# An antibody Fv against cytochrome c2

The target is cytochrome c2 from Roseospirillum parvum.

Target sequence (residues named without a prefix): MMVTATLIVGTLATVAPVSTSGALAQDAARGARLAAEHCARCHYLTPELGNSDIGPGLVGVTNRPPGSGAAGPGPANDSYPYGEDFKQAMALNPWQWTGQTLDAYIRDPTLFLRQRLGRKEARSKMTYKIPDPGDRADIIEFLRQLR

Starting Fv (heavy chain H:, light chain L:, each numbered sequentially): VH: QVQLVQSGAEVKKPGSSVKVSCKASGGSFSSGVYGWVRQAPGQGLEWVGSVDASFGGTNYARKFQGRVTITADKSSNIAYMELTSLRFEDTAVYYCAREGRRRLPSGQTVGTYVMAVWGQGTTVTVSS VL: QSALTQPPSASGSPGQSVTISCTGTYNDVRYFIYVSWYQQHAGKVPKLMIFENSERPSGVPDRFSGSKSGNTASLTVSGLQAEDEADYYCSSLDFLTYRFVFGGGTKLTVL

Predicted structure:
């Protein structure tokens, strides 16, 4: 048994200020490069183009309901044609885009939908995964600023 | 296999407009992105703008912003480029091109960031 | 001036290898992640030779190869043949604005 619970509490408690996890998550310029590399193949990042038939635009994504499209050309709000399992997950167990839910989604979109639906057969149309947590944090900070 | 056939050569006066057409066949027009690239005599390739035929989104080179309109007509499978307030330096061959996509083994479609299929070009001459 | 800089000309003798460079300036070509190369014979339409830095479309011979290191991409033509005499353009995309850019072109002469 770790006496650690008692002896280490002090160490954990100071939290080593370490973490200002926000400091690690704020490189929006690096996030922009990562989004160009990993997201732009399927998602427009500029308002003039709006949405693609491959994927919804990402401009404003952090400020709109999951399952909606970007402002601009193409469907917005509830009319963008997300996959059926995505739509079912929103209907059954709705969420908002937060740092936490975006992190979980872009880490493994199919796993995210399976967990919300409780069905191992669920699939996301977005199969791309971003495994590195630092990359995800920077991408998410970029997406917060992409308005 | 997609093929792109463009409208014929045009001779125009300065200050007028030209509208070039690009008819696509052999593929899904509405899932295509169509770019326009011009080449002045003895010069290199210059991107003018693109249209995403699925929802009509457009993007233009800053040099042409305000003078160019690029559209896609899904009912006829034709993309158009209209350039207004023509100048002598707009004399060029204007190409339409379809941007490339590919399907990953997962089944997901992604962009390839290239002009994969080209039309034959349309010569536009601006002369008085 | 183009955001992608190419030498205006290159030359080689049959059987040799020639490399054409394409260098991006950071101010006008953001993210210089994927580069493509086009071949254009005089009076003809451009033809895609390389995409995604090093991939060849079906029908392009493997003596055409592409690579990229940092802000410089290269097209190498090995086993040079007379029909390789053409203009070669690199191209890239600014993914934030979705704007394409072409290099100024390189005239390849086969001696």
């Amino acid at each position: 048994m770790m006496v650690t619970a008692t002896l280490i509490v002090g160490t954990l408690a100071t939290v080593a200020p370490v973490s200002t996890s926000g400091a690690l998550a704020q490189d929006a310029a690096r996030g922009a490069r990562l989004a160009a590399e990993h997201c732009a193949r399927c998602h427009y990042l500029t308002p003039e183009l709006g949405n693609s038939d491959i994927g919804p635009g990402l401009v404003g994504v952090t400020n709109r309901p999951p399952g909606s499209g970007a402002a601009g050309p193409g469907p917005a709000n509830d009319s963008y044609p997300y996959g059926e399992d995505f739509k079912q997950a929103m209907a059954l167990n709705p969420w908002q885009w937060t740092g936490q839910t975006l992190d979980a989604y872009i880490r493994d979109p199919t796993l995210f939908l399976r967990q919300r639906l409780g069905r191992k057969e669920a699939r996301s149309k977005m199969t791309y995964k971003i495994p590195d947590p630092g990359d995800r944090a920077d991408i998410i900070e970029f997406l917060r600023q992409l308005r | 296999q997609v093929q792109l056939v463009q409208s014929g050569a045009e001779v125009k006066k300065p200050g007028s407009s030209v509208k070039v057409s690009c008819k696509a066949s052999g593929g899904s027009f509405s899932s295509g992105v169509y770019g326009w690239v011009r080449q002045a005599p003895g010069q290199g390739l210059e991107w003018v703008g693109s249209v995403d035929a699925s929802f009509g989104g457009t993007n233009y080179a800053r040099k042409f912003q305000g003078r160019v309109t690029i559209t896609a007509d899904k009912s006829s499978n034709i993309a158009y480029m209209e350039l207004t307030s023509l100048r002598f330096e707009d004399t060029a061959v204007y190409y339409c091109a379809r941007e490339g996509r590919r399907r990953l083994p997962s089944g997901q479609t992604v962009g390839t960031y290239v002009m994969a299929v080209w039309g034959q070009g349309t010569t536009v001459t601006v002369s008085s | 001036q183009s955001a992608l800089t190419q030498p205006p000309s290159a030359s080689g003798s049959p059987g040799q290898s020639v490399t054409i460079s394409c260098t991006g300036t950071y101010n006008d070509v953001r993210y210089f992640i994927y580069v493509s190369w086009y071949q254009q014979h005089a009076g003809k339409v451009p033809k895609l030779m390389i995409f995604e830095n090093s991939e060849r479309p079906s029908g392009v011979p493997d003596r055409f190869s592409g690579s990229k290191s940092g802000n410089t991409a290269s097209l190498t033509v090995s086993g040079l043949q007379a029909e390789d005499e053409a203009d070669y353009y690199c191209s890239s995309l600014d993914f934030l604005t979705y704007r394409f850019v072409f290099g100024g072109g390189t005239k390849l002469t086969v001696l």

Every structure and effect described here is computed, and none comes from a measurement.

## The heavy-chain loops

What follows from H:G57M/H:T58F, at two CDR-H2 positions that only graze E48 and L49? The step is expected to reduce affinity sharply, so the starting sequence remains the working design. The variant cannot be placed reliably on the target. The loop may need glycine's flexibility or small size, but neither mutation is tested alone.

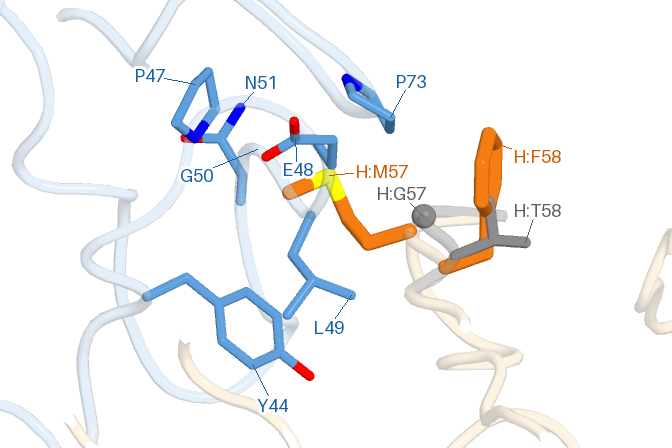
H:G57M/H:T58F is overlaid on the earlier pose near E48, L49 and P73, with old side chains gray, new ones orange and target residues blue. Here and below, any dashes link polar atoms that lie close in one sampled model; the text counts only contacts that most of the models share.

In CDR-H3, H:Q108 hydrogen-bonds to T127 and H:V110 rests against R41 and C42, so what does H:Q108T/H:V110T do? The predicted effect is strongly negative, and the pair is dropped. Again no dependable pose emerges. Threonine may be too short to replace the glutamine, or too polar to replace the valine.

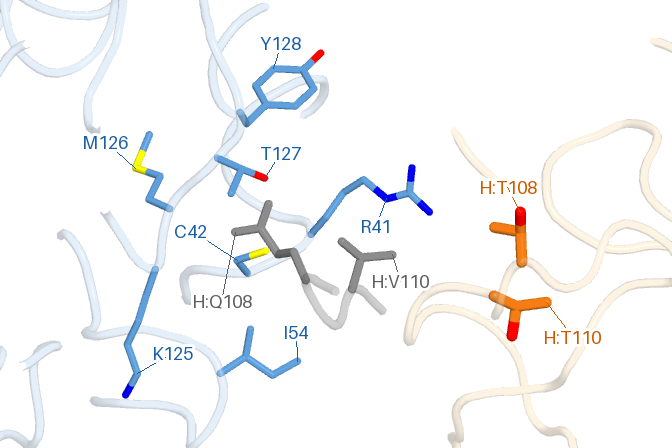
H:Q108T/H:V110T is overlaid on the earlier pose beside R41, C42 and T127.

H:F55 lies against N51, S52, P73 to P75 and Y80, H:T109 touches I54, and H:G111 bonds backbone to backbone with R41. How does H:F55R/H:T109S/H:G111K fare? It is superior by the score and becomes the working design. H:K111 keeps the backbone bond, packs against R41 and Y44, and hydrogen-bonds to Y44. H:S109 still meets I54, while H:R55 retains only N51 from the old patch and bonds to the S79 backbone. The lysine's added contacts plausibly outweigh the lost ring, though the step does not isolate them.

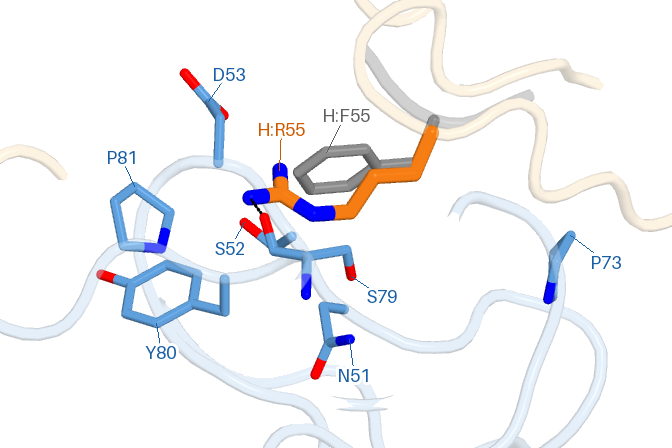
H:F55R is shown among N51, S79 and Y80.

What comes of H:V33I/L:Y34W/L:L96M, where the old residues respectively skim Y44, lean on R41, and contact L45 and F142? Predicted affinity hardly moves, and nothing is kept. H:I33 remains peripheral, L:W34 only brushes R41, and L:M96 holds F142 without L45. These edge contacts seem to tolerate some rearrangement.

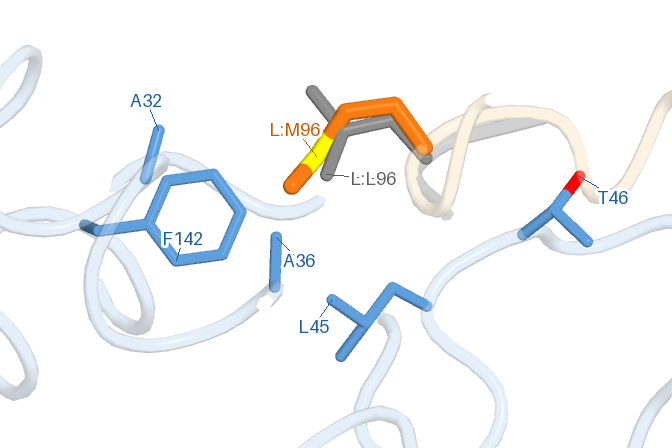
L:L96M appears near L45 and F142.

With H:R55 at N51 and S79, and H:Y113 hydrogen-bonded to the backbone of A40 and R41, what is the effect of H:R55W/H:Y113F? The pair is predicted to stabilize the complex and is carried forward. Tryptophan spreads over N51, S52, G74, P75, Y80 and P81, and H:F113 packs against A40 and R41 without a hydroxyl. A broad ring probably suits the proline and tyrosine surface, although either mutation could supply the gain.

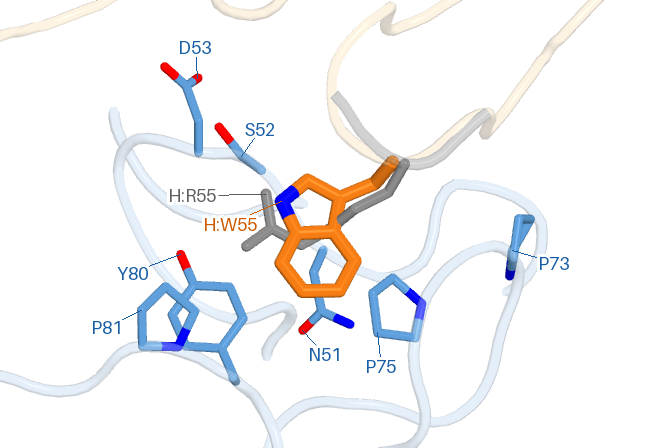
H:R55W is shown with N51, P75, Y80 and P81.

## Around target R41, Y44 and D53

H:R101 forms a salt bridge with D53 and touches I54, while H:K111 engages R41, Y44 and I54. Where does H:R101N/H:K111R lead? It is expected to hurt greatly and is discarded. H:N101 has no lasting contact, and H:R111 holds Y44 but loses R41, including the backbone bond. The bond from H:S106 to T127 also goes. Losing several anchors together probably loosens CDR-H3.

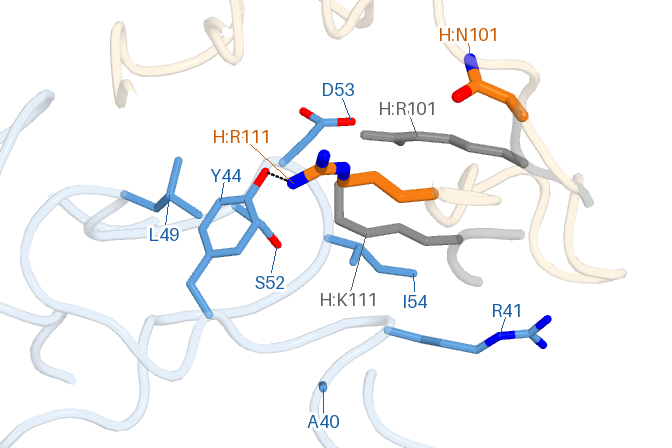
H:R101N/H:K111R is drawn with R41, Y44, D53 and I54.

What about H:K111L/L:L96I, which replaces that same lysine and a leucine now only loosely near L45, T46 and F142? The predicted effect is neutral, and the working design stands. H:L111 gives up Y44 but preserves the backbone bonds to R41 and the packing against R41 and I54. L:I96 settles against L45. This suggests that the hold on R41 matters more at H:111 than a positive charge does.

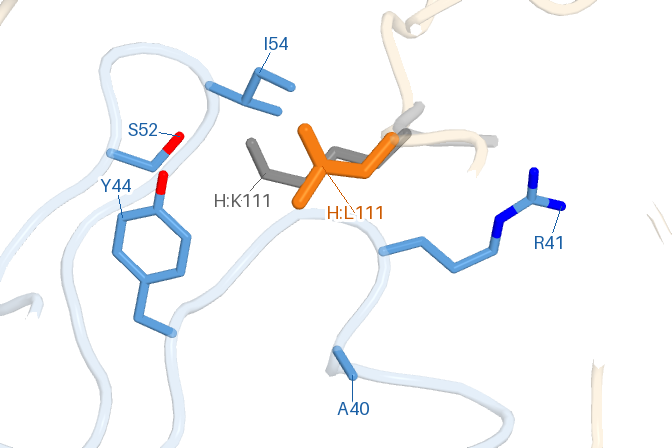
H:K111L appears beside R41, Y44 and I54.

H:D52 hydrogen-bonds to Y44 close to the like-charged D53, H:W55 covers the Y80 patch, and H:F113 contacts A40 and R41. How does H:D52T/H:W55F/H:F113N compare? It is about level by the score and is not adopted. Threonine keeps the Y44 bond without the repulsion, H:F55 still reaches Y80, and H:N113 has no stable partner. CDR-H3 also picks up Y128, so gains and losses may cancel.

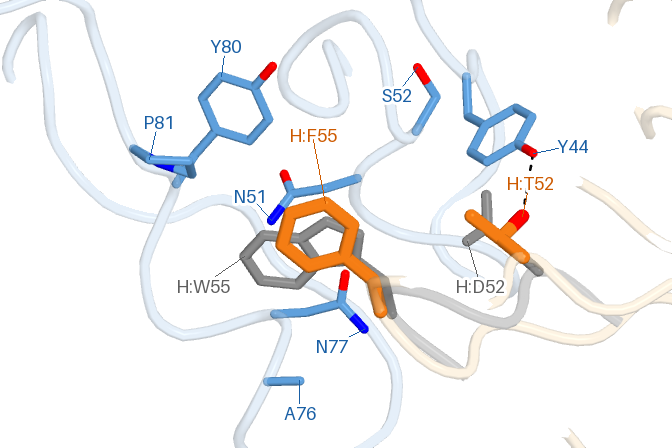
H:D52T/H:W55F is shown near Y44, S52, N77 and Y80.

In CDR-L1, L:Y31 lies along A32, R33 and A36 on a target helix, and L:Y34 meets R41. What does L:Y31L/L:Y34F change? Affinity is expected to stay much the same, and both tyrosines remain. L:L31 loses steady contact with the helix, while L:F34 shifts to E37. The packing of L:Y31 appears to contribute little.

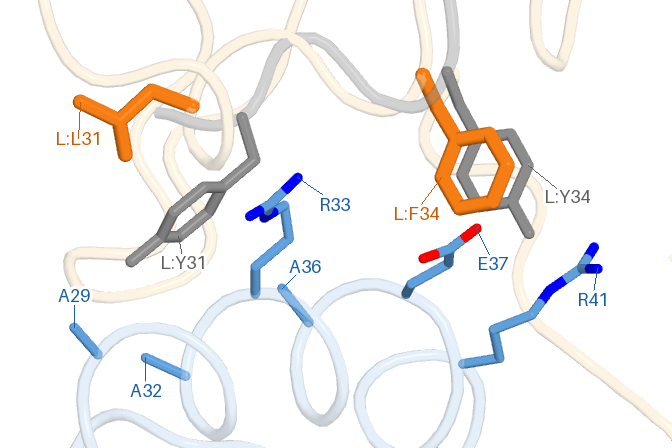
L:Y31L/L:Y34F is drawn alongside A32, R33, A36, E37 and R41.

What happens with H:D52K/L:Y98F, where the aspartate hydrogen-bonds to Y44 and the CDR-L3 tyrosine rests on Y44 and L49? The pair is predicted to destabilize the complex severely and is rejected. L:F98 adds A40 and L45, but H:K52 touches Y44 without a hydrogen bond, and H:W55 loses N51, S52 and Y80. Although its charge complements D53, the long lysine may displace CDR-H2.

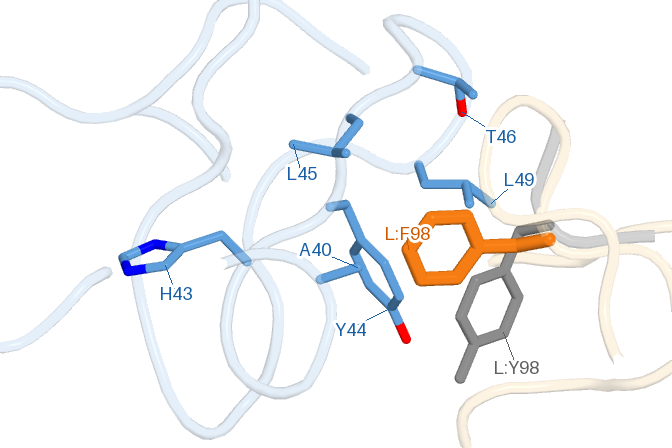
L:Y98F is shown with A40, Y44, L45 and L49.

H:R101 pairs with D53, H:R102 sits near the like-charged R41, and H:S109 now just skims C42 and I54. What results from H:R101L/H:R102Q/H:S109W? The step is predicted to leave stability about unchanged and is set aside. The salt bridge disappears, but H:Q102 hydrogen-bonds to R41, H:W109 packs against I54, and D53 gains hydrogen bonds from H:S54 and H:W55. The bridge thus seems replaceable when other contacts compensate.

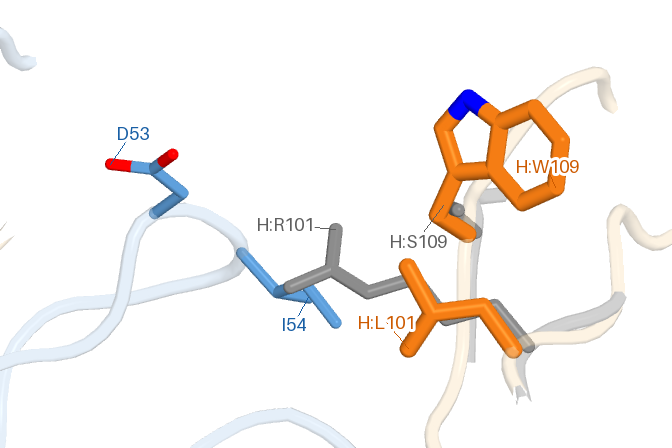
H:R101L/H:S109W appears beside D53 and I54.

How does H:S109T/L:E52S fare, replacing that same serine and a CDR-L2 glutamate salt-bridged to R41? It is expected to enhance affinity and becomes the working design. H:T109 packs against I54, L:S52 has no lasting partner, and L:Y34 gains packing on E37 and a hydrogen bond to its backbone. Threonine's methyl group may improve the fit, or removing the glutamate may let the light chain approach the acidic E37.

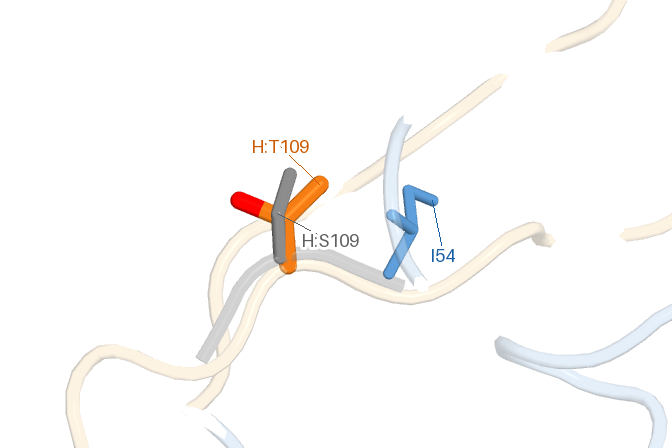
H:S109T is drawn next to I54.

## CDR-H2 and CDR-L3

With H:D52 bonded to Y44 and L:F95 resting on A36 and A40, what does H:D52E/L:F95Y do? It is inferior by the score and is dropped. H:E52 keeps Y44 and bonds to the D53 backbone, but the like charges remain close. L:Y95 loses A40, perhaps because a hydroxyl suits this nonpolar spot poorly, though either mutation could be responsible.

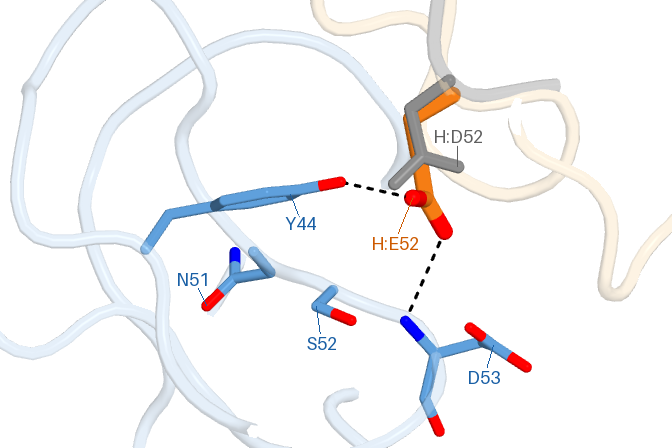
H:D52E is shown near Y44 and D53.

H:W55 spans N51 to D53, P73 to P75 and Y80, H:T58 grazes E48 and L49, and H:T109 meets I54. What follows from H:W55M/H:T58F/H:T109I? It is expected neither to help nor to hurt, and nothing is kept. Methionine gives up P73 to P75, H:F58 bonds backbone to backbone with E48, and H:I109 retains I54. The new E48 contact may offset the smaller footprint.

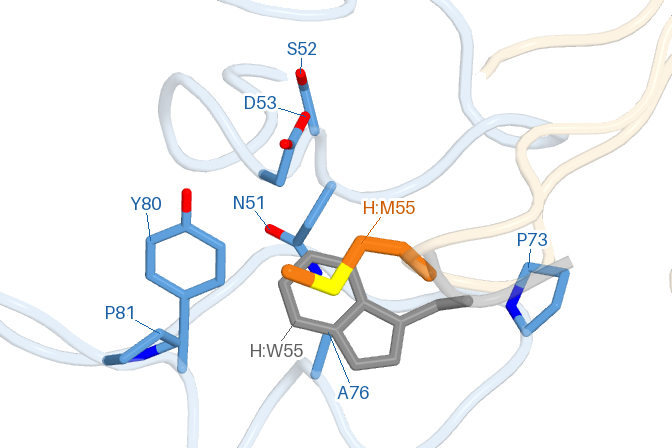
H:W55M appears among N51, S52, D53, P73 and Y80.

Where does H:G56A/L:F95W lead, given a glycine that brushes P73 and a ring on A36 and A40? The predicted effect is negative, so the working design stands. L:W95 reaches A32, L45 and F142 but leaves A40. H:A56 stays marginal, while its neighbor H:W55 trades packing on P73 and G74 for a backbone bond to G74. Added bulk at either site may disturb the fit.

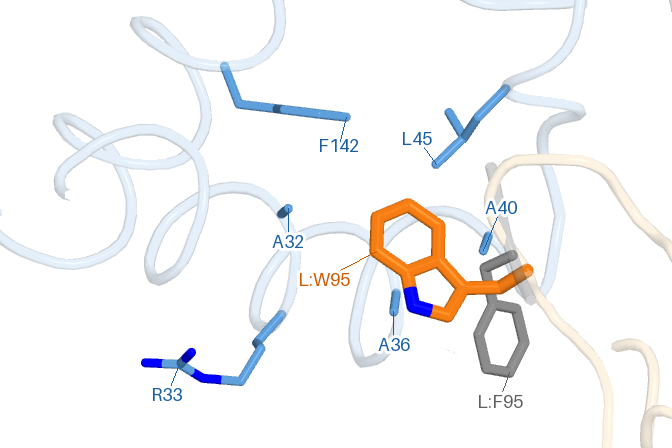
L:F95W is drawn with A32, A36, A40, L45 and F142.

H:S54 skims N51 and D53, H:L104 grazes R41, and L:L96 contacts L45 and F142. How does H:S54R/H:L104V/L:L96R compare? It is expected to reduce affinity and is discarded. H:R54 gains a salt bridge to D53 and H:V104 stays peripheral, but L:R96 finds no steady partner and H:W55 loses D53, P73 and G74. The lost packing probably outweighs the new charge pair.

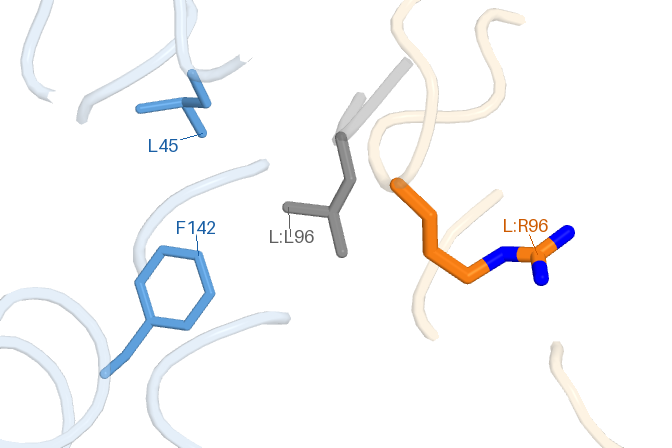
L:L96R is shown beside L45 and F142.

## The whole interface

The best design, far superior to the start by the score, carries H:F55W/H:G111K/H:Y113F/L:E52S.

Final Fv: VH: QVQLVQSGAEVKKPGSSVKVSCKASGGSFSSGVYGWVRQAPGQGLEWVGSVDASWGGTNYARKFQGRVTITADKSSNIAYMELTSLRFEDTAVYYCAREGRRRLPSGQTVKTFVMAVWGQGTTVTVSS VL: QSALTQPPSASGSPGQSVTISCTGTYNDVRYFIYVSWYQQHAGKVPKLMIFSNSERPSGVPDRFSGSKSGNTASLTVSGLQAEDEADYYCSSLDFLTYRFVFGGGTKLTVL

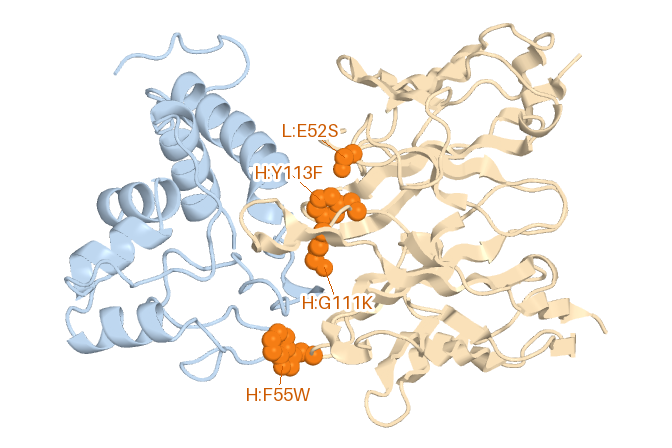
The final complex shows the target in pale blue, the binder in pale orange, and side chains that differ from the start as orange spheres.

The predictions favor a CDR-H3 that holds R41 through the backbone of H:111, where lysine or leucine fits. They also favor glutamine at H:108 for T127, threonine at H:109 for I54, and valine at H:110 and phenylalanine at H:113 against R41. D53 appears to need a partner, whether H:R101 or nearby hydrogen-bond donors.

In CDR-H2, they favor a short hydrogen-bonding residue at H:52 for Y44 and a large nonpolar one, such as tryptophan, at H:55 over Y80. In the light chain, they favor phenylalanine at L:95 on A36 and A40 and a nonpolar residue at L:96 near L45 and F142, while the salt bridge from L:52 seems dispensable.

Changes to avoid, each seen only in combination, include long charged side chains at H:52, arginine at H:111 or L:96, larger rings at L:95, threonines at H:108 and H:110, and replacing the glycines at H:56 and H:57.